# Side-chain replacements in a minibinder against YcgJ

The target was YcgJ, a putative bacterial methyltransferase. Its binding site spanned exposed strand residues and neighbouring loops, combining nonpolar patches with charged side chains.

Target sequence: MIPFDRLGPVFKAFSSLVYPRVFRTLFASSLQEVPRAGSVLDVGSGTGILSQFACKVRRDLLFTMIDPAAGMLRFAPDFARRVLGRAEDLPFPERAFDAVFAGDSMHHFSDPRRAVGELRRVLRKGGVLVVFEIDPSSLIGAMITGGEKIFREPAHFLKPGELAERLAEVGFECVVSRYDWRYAIIAHAGRG

Starting binder sequence: MKEKIKKFKEASKENLEFMLKVFKESKSMSPKEKKDMLEVFDVKKEEERKLKIALLEEIEKEE

Modelled complex:
Amino acid sequence: MIPFDRLGPVFKAFSSLVYPRVFRTLFASSLQEVPRAGSVLDVGSGTGILSQFACKVRRDLLFTMIDPAAGMLRFAPDFARRVLGRAEDLPFPERAFDAVFAGDSMHHFSDPRRAVGELRRVLRKGGVLVVFEIDPSSLIGAMITGGEKIFREPAHFLKPGELAERLAEVGFECVVSRYDWRYAIIAHAGRG
Amino acid sequence: MKEKIKKFKEASKENLEFMLKVFKESKSMSPKEKKDMLEVFDVKKEEERKLKIALLEEIEKEE
Repeated sequence: MIPFDRLGPVFKAFSSLVYPRVFRTLFASSLQEVPRAGSVLDVGSGTGILSQFACKVRRDLLFTMIDPAAGMLRFAPDFARRVLGRAEDLPFPERAFDAVFAGDSMHHFSDPRRAVGELRRVLRKGGVLVVFEIDPSSLIGAMITGGEKIFREPAHFLKPGELAERLAEVGFECVVSRYDWRYAIIAHAGRG
Repeated sequence: MKEKIKKFKEASKENLEFMLKVFKESKSMSPKEKKDMLEVFDVKKEEERKLKIALLEEIEKEE
């Protein structure tokens, strides 16, 4: 297995292509809303790329990462708690987290409606959800989602408006930001 | 410093285990039982938060 440290330079180079400066700035701004030593959940975290960015901005935060692939979690950084699981059935109590992140993971959820409900359930009132995804309505996004043969079982790539609508149905207030073939949604849970 | 790091890591692991236990048992809990368990979780979460803050404050002093 390749140690995470030795992948660091390659990782940084590719992160700028996937998370341009505008999205990193947006993410950092959203993190300012999280209380000191607040608890955050990285859903479909893979090796934890979003949590690593967040940790650089907010070392005080308490990170939990969840992903169905045990192999991906083994390479995740030690600063985060790691849980094997799926977004459709999050093994956490309601309102357990001050913020939730989902980076390029929602299109892999087998039941997006159930997953969105779970994201709302585990997030405290007034908490923030940050989503980064591929825009299938963009030219480059359509080519990636439709033209690559890596999708033998279709992923559920949602257009920005479709995902924002699904989030609104469970009580999120969404701001959509588009950038080229990518989009971000900053979604706030109602305070009630 | 090392003792505070160890204490925080133990509390963090314990709180994760508690969260997973509540999830695993939640199918058999009444709404009252769930509420009671969530109150216990809130106390544990605050304890973990306080330990993290204390650790950060010690790090800042040594810089």

The 63-residue binder had two helices. Helix 1 lay across target Arg81, Val83 and the Pro91–Phe92–Pro93 loop, while helix 2 extended from that loop past target Leu62 to Arg36 and Asp60. All structures and binding effects described here were computed, and none was measured.

## 1. Mutant L16A, K52N, I53F, E57D

For L16A, K52N, I53F and E57D together, predicted binding went down. Binder Leu16 had rested on target Arg81 and Val83, Lys52 had hydrogen-bonded to the Arg59 and Leu61 backbone, and Ile53 and, marginally, Glu57 had met Arg36. The mutant could not be placed reliably. Shortening Leu16 and Lys52 may have removed support, but no replacement was tested separately.

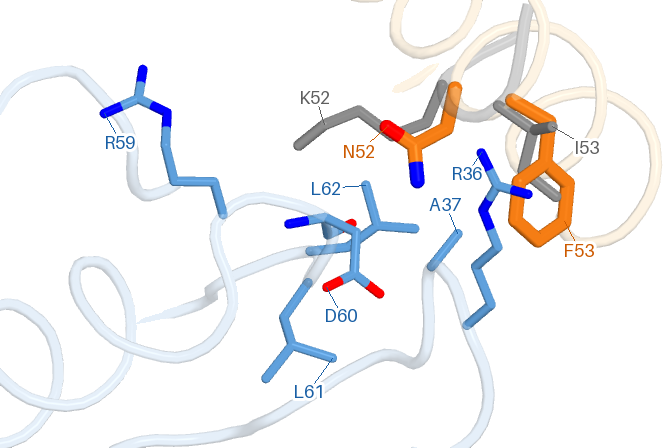
K52N and I53F overlaid on the earlier pose, with old side chains gray, new ones orange and target residues, including Arg36, Arg59 and Leu61, blue. These views use one predicted model apiece and draw its polar contacts as dashes; the text counts only contacts that most of the models share.

## 2. Mutant E48V

Once E48V was introduced, the design became a weaker binder in the predictions. Glu48, on helix 2, had formed a salt bridge with target Arg81 and lain against Leu62. No dependable binding mode emerged with valine, which probably lacked both the reach and the charge needed.

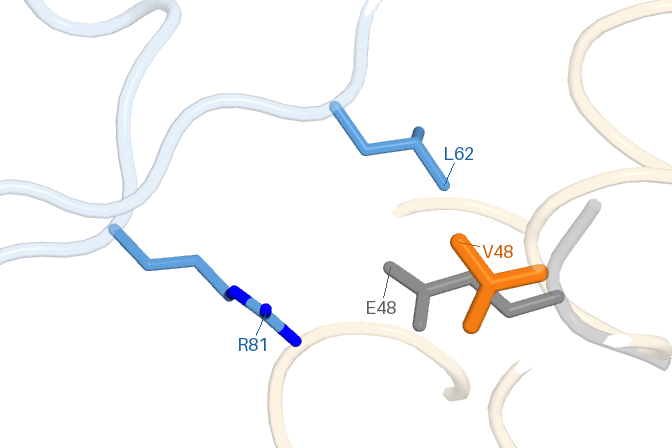
E48V overlaid on the earlier pose beside target Leu62 and Arg81.

## 3. Mutant S12W, M19L

With S12W and M19L, the binder was predicted to hold the target less firmly. On helix 1, Ser12 had made a backbone hydrogen bond to target Arg81, and Met19 had nestled against Phe92, Pro93 and Phe97. The mutant's placement was uncertain, and either tryptophan's bulk or leucine's branching could have spoiled the fit.

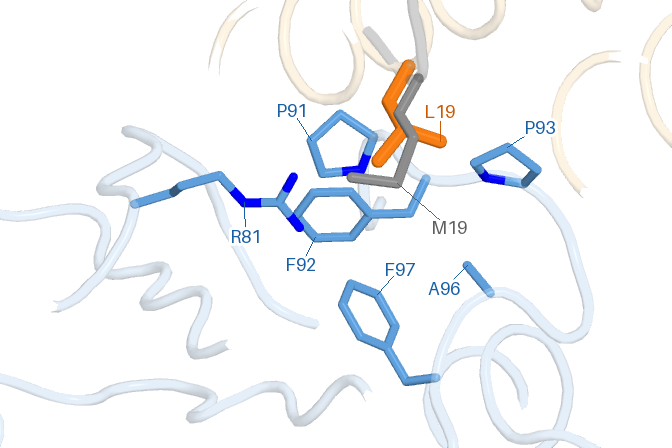
M19L superimposed on the earlier pose near target Phe92, Pro93 and Phe97.

## 4. Mutant F23Y

For F23Y, predicted binding went up sharply. Phe23, on helix 1, had contacted target Leu90 and Pro91. Tyrosine kept those contacts, hydrogen-bonded to target Asp89 and also lay against Asp89, Phe92 and Arg121. The hydroxyl apparently found a polar partner at the edge of a nonpolar patch without sacrificing ring packing. This mutant became the best design so far.

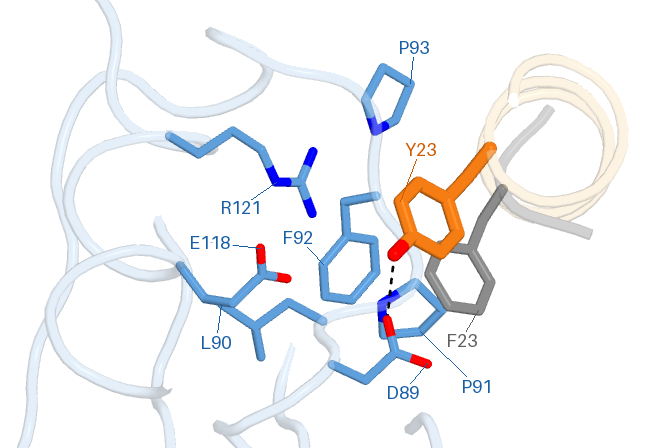
F23Y with target Asp89, Leu90, Pro91, Phe92 and Arg121.

## 5. Mutant L20I, L56I

Once L20I and L56I were added, the design became a much tighter binder in the predictions. On helix 2, Ile56 reached target Arg59 as well as Asp60, which leucine had already contacted. On helix 1, Ile20 only grazed target Pro91, whereas leucine had covered Pro91 and Phe92. Binder Asn15 lost a hydrogen bond to target Arg81, and Tyr23 lost its packing against Asp89 but kept the hydrogen bond. These contacts did not readily explain so large a gain. Both replacements were carried forward.

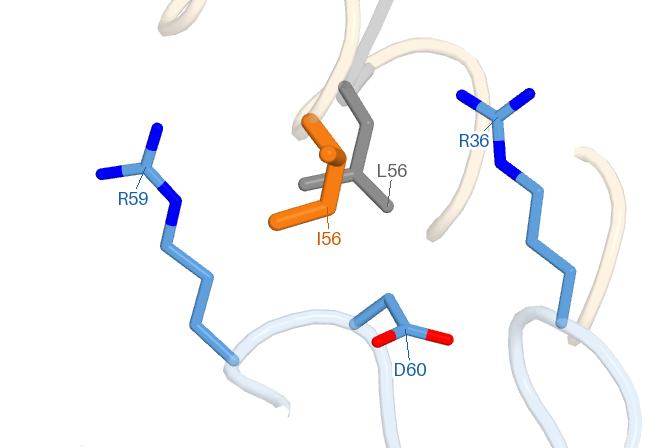
L56I with target Arg36, Arg59 and Asp60.

## 6. Mutant S12I, M19E, K45A, E60A

With S12I, M19E, K45A and E60A, the modelled binder held the target far less firmly. No reliable complex was obtained. Glutamate put a charge where binder Met19 had met nonpolar rings, and alanine could not reproduce Lys45's hydrogen bond to the target Ala96 backbone. Either might have contributed, as might the other replacements.

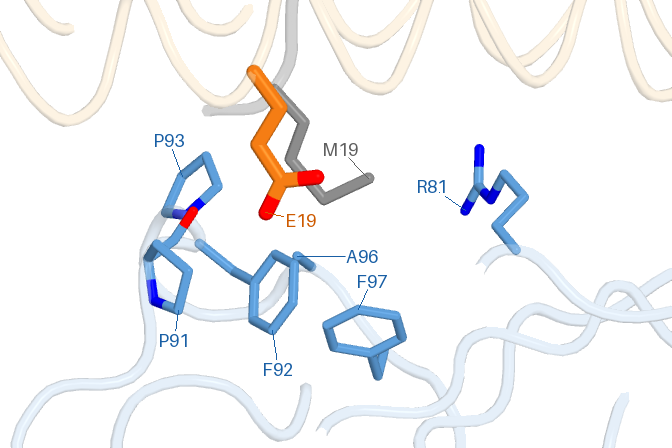
M19E overlaid on the earlier pose near target Phe92, Pro93 and Phe97.

## 7. Mutant M19Y

For M19Y, computed binding went down steeply. Of methionine's partners, tyrosine retained target Pro93 but lost Phe92 and Phe97, and binder Lys34 lost its salt bridge to target Glu94. A flexible, nonpolar chain seemed to fit among these rings better than a rigid phenol.

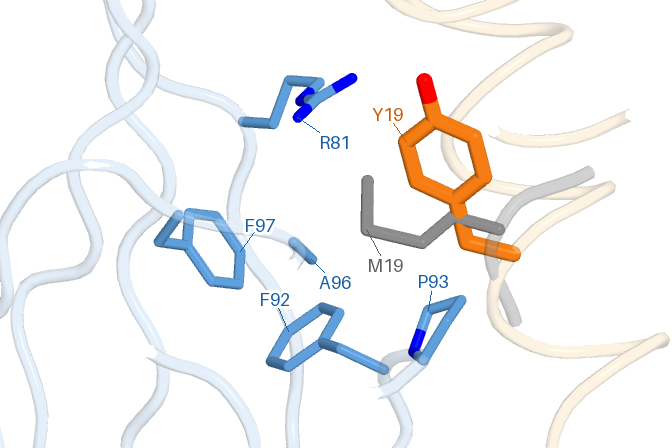
M19Y with target Phe92, Pro93 and Phe97.

## 8. Mutant S12D, K52N

Once S12D and K52N were introduced, the design was expected to be a much weaker binder. Its position on the target was unresolved. Asparagine was probably too short to copy binder Lys52, which had stretched along target Ala37, Asp60 and Leu62 while bonding to the loop backbone. Aspartate at binder position 12 could also have been responsible.

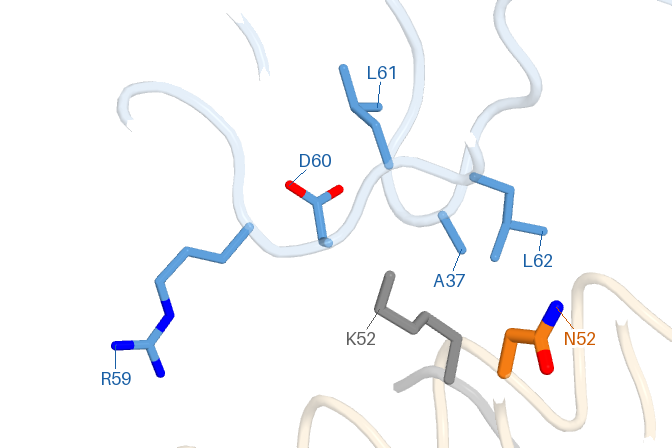
K52N with target Ala37, Arg59, Asp60, Leu61 and Leu62.

## 9. Mutant S12W, M19Y, F41Y, I56Y

With S12W, M19Y, F41Y and I56Y, the binder was predicted to hold the target much less firmly. No trustworthy arrangement was found. M19Y had been very costly alone and may have sufficed, leaving unclear the effect of larger side chains facing target Arg81, Ala96 and Asp60.

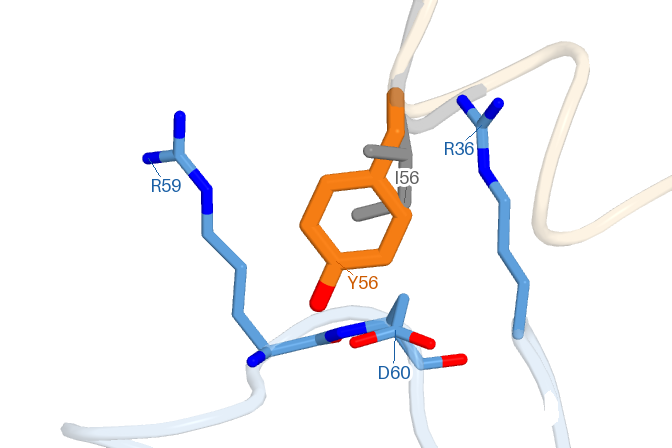
I56Y superimposed on the earlier pose near target Arg36, Arg59 and Asp60.

## 10. Mutant V40E

For V40E, predicted binding essentially stayed put. Neither valine nor glutamate at this helix 2 position made persistent contact with the target, which probably explained the tolerance. The replacement was not retained.

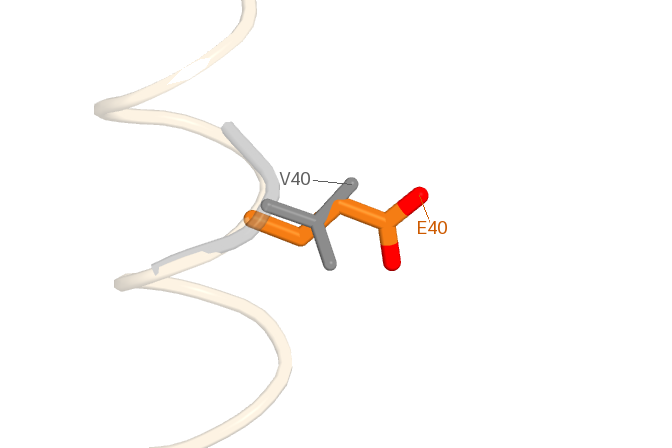
V40E, with no target residue near enough to be drawn.

## 11. Mutant S12D, Y23I, K45Q, I59E

Once S12D, Y23I, K45Q and I59E were introduced, the design became a far weaker binder by computation. The mutant had no well-defined placement. Isoleucine lacked the ring and hydroxyl through which binder Tyr23 had engaged target Pro91 and Asp89, a plausible cause that could not be separated from the accompanying replacements.

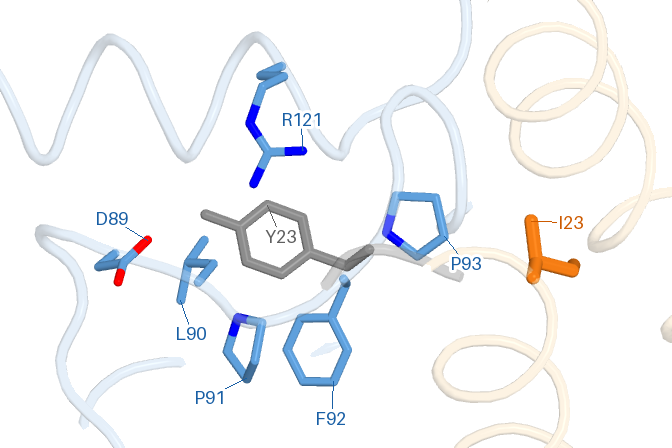
Y23I overlaid on the earlier pose near target Asp89, Pro91, Phe92 and Arg121.

## 12. Mutant I56V, E63V

With I56V and E63V, the modelled binder held the target less firmly. Val56 still contacted target Asp60 but no longer reached Arg59, and replacing the binder's terminal Glu63 removed a salt bridge to that same arginine. Both losses pointed to Arg59 as a useful partner, without showing which mattered more.

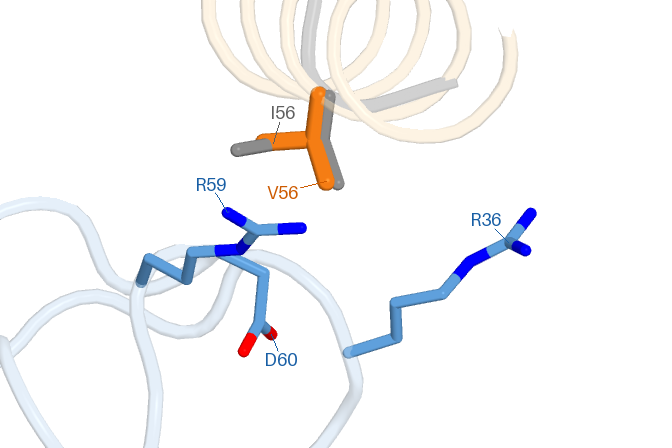
I56V with target Arg36, Arg59 and Asp60.

## 13. Mutant N15Q, M19W, L38H, E48S

For N15Q, M19W, L38H and E48S together, predicted binding went down greatly. Trp19 exchanged target Phe92 for Ala96, Ser48 gave up the Arg81 salt bridge, and binder Val22 and Lys34 lost their contacts. Gln15 gained a hydrogen bond to target Arg81, His38 settled against Glu94, and binder Lys27 and Lys45 formed salt bridges to target Asp89 and Asp98. These additions apparently could not offset the disrupted central contacts.

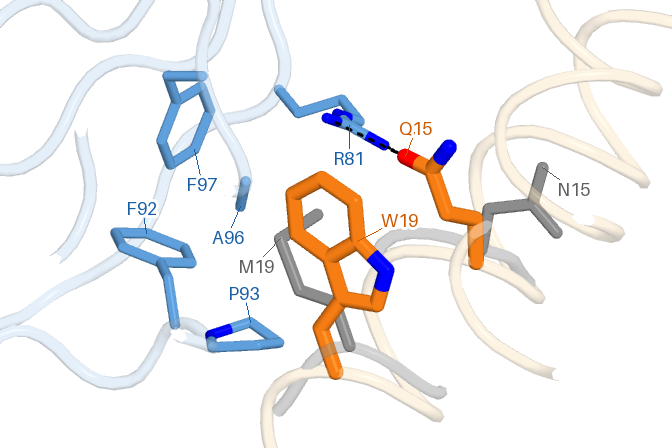
M19W and N15Q with target Arg81, Phe92, Pro93, Ala96 and Phe97.

## 14. Mutant F41H

Once F41H was introduced, predicted binding was neither appreciably tighter nor weaker. Phe41, on helix 2, had rested on target Pro93 and Ala96, which histidine merely brushed. That packing therefore seemed dispensable. The best design so far was unchanged.

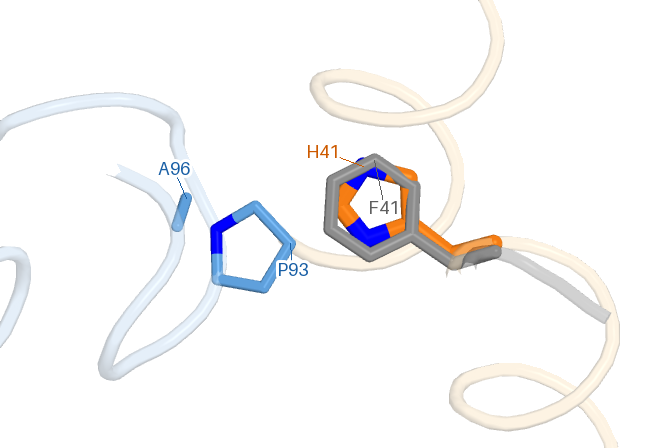
F41H with target Pro93 and Ala96.

## 15. Mutant L16I

With L16I, the binder was expected to hold the target less firmly. Ile16 kept target Arg81 and Val83 and added Phe92, and binder Ile20 and Leu38 also gained packing. However, Ser12 lost its backbone hydrogen bond to target Arg81. Branching nearer the backbone may have shifted helix 1, at a cost the extra packing did not repay.

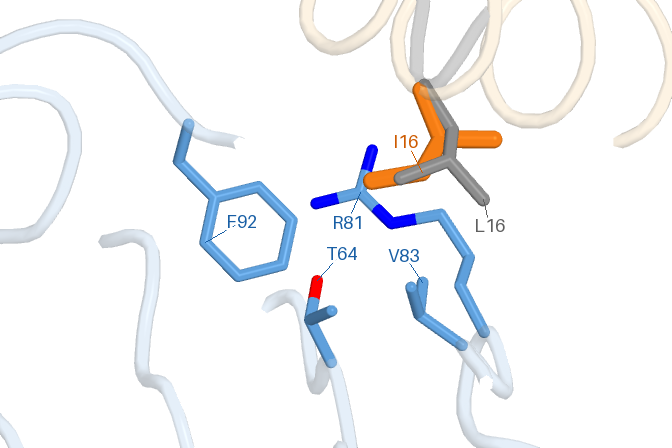
L16I with target Thr64, Arg81, Val83 and Phe92.

## 16. Mutant F41W, E57Y

For F41W and E57Y, computed binding stayed roughly level. Trp41 preserved the contacts with target Pro93 and Ala96, while Tyr57 lost glutamate's faint contact with Arg36. Binder Tyr23 gained packing against target Pro93, whereas Lys34 and Lys45 lost their polar links to Glu94 and Ala96. These changes were presumably minor or offsetting, and neither replacement was kept.

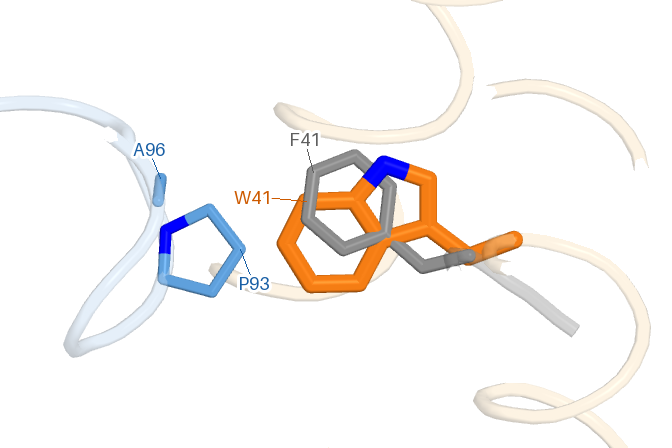
F41W with target Pro93 and Ala96.

## 17. Mutant N15S, L38F, F41L, K50Q

Once N15S, L38F, F41L and K50Q were introduced, the design became a tighter binder in the predictions. On helix 2, Phe38 lay against target Pro93 and Glu94, which leucine had only skimmed, while Leu41 largely withdrew from Pro93 and Ala96. Binder position 15 stayed at the margin of target Arg81, and position 50 still made no lasting contact. The new ring was a plausible contributor, although its effect was not isolated. All four replacements were retained.

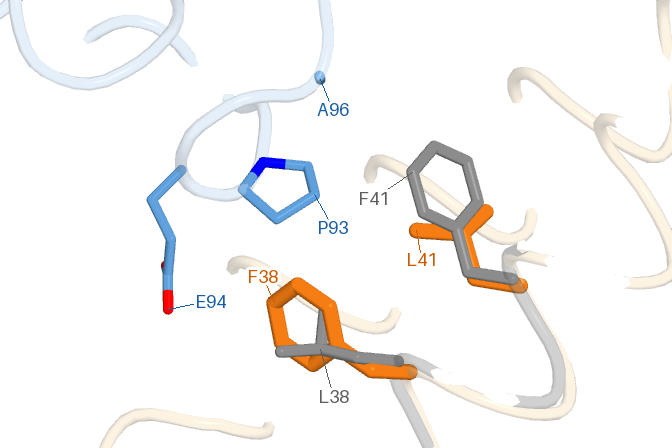
L38F and F41L with target Pro93, Glu94 and Ala96.

## Final design and target preferences

The best design overall carried N15S, L20I, F23Y, L38F, F41L, K50Q and L56I. It was predicted to bind far better than the starting design, with a confidently modelled interface.

Final binder sequence: MKEKIKKFKEASKESLEFMIKVYKESKSMSPKEKKDMFEVLDVKKEEERQLKIALIEEIEKEE

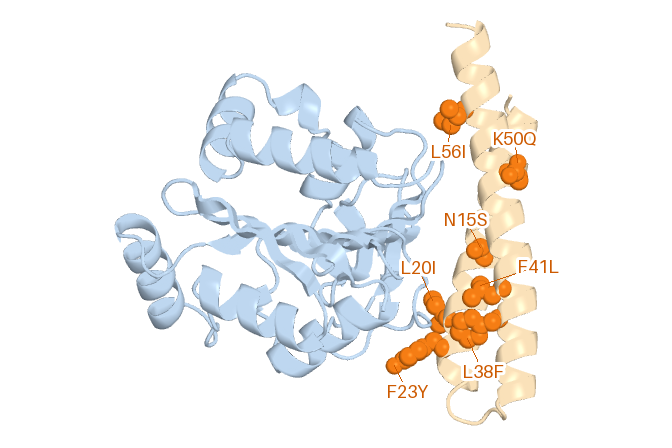
The final complex, with the target pale blue, the binder pale orange and side chains differing from the start as orange spheres.

The predictions most clearly favored tyrosine at binder position 23, bonding to target Asp89 while covering Pro91, and methionine at 19, against target Phe92, Pro93 and Phe97. Around target Arg81, they preferred glutamate to valine at binder position 48 and leucine to isoleucine at 16. Support for a small Ser12, a long, hydrogen-bonding Lys52, isoleucine at 20, an aromatic ring at 38, and Ile56 and Glu63 beside target Arg59 came only from combined replacements.

Binder position 40 tolerated a charge, and position 41 accepted different rings. The predictions disfavored mutants that replaced Met19, enlarged Ser12, shortened Lys52 or removed the Glu48 charge, and extra contacts elsewhere did not appear to compensate for disturbing these central positions.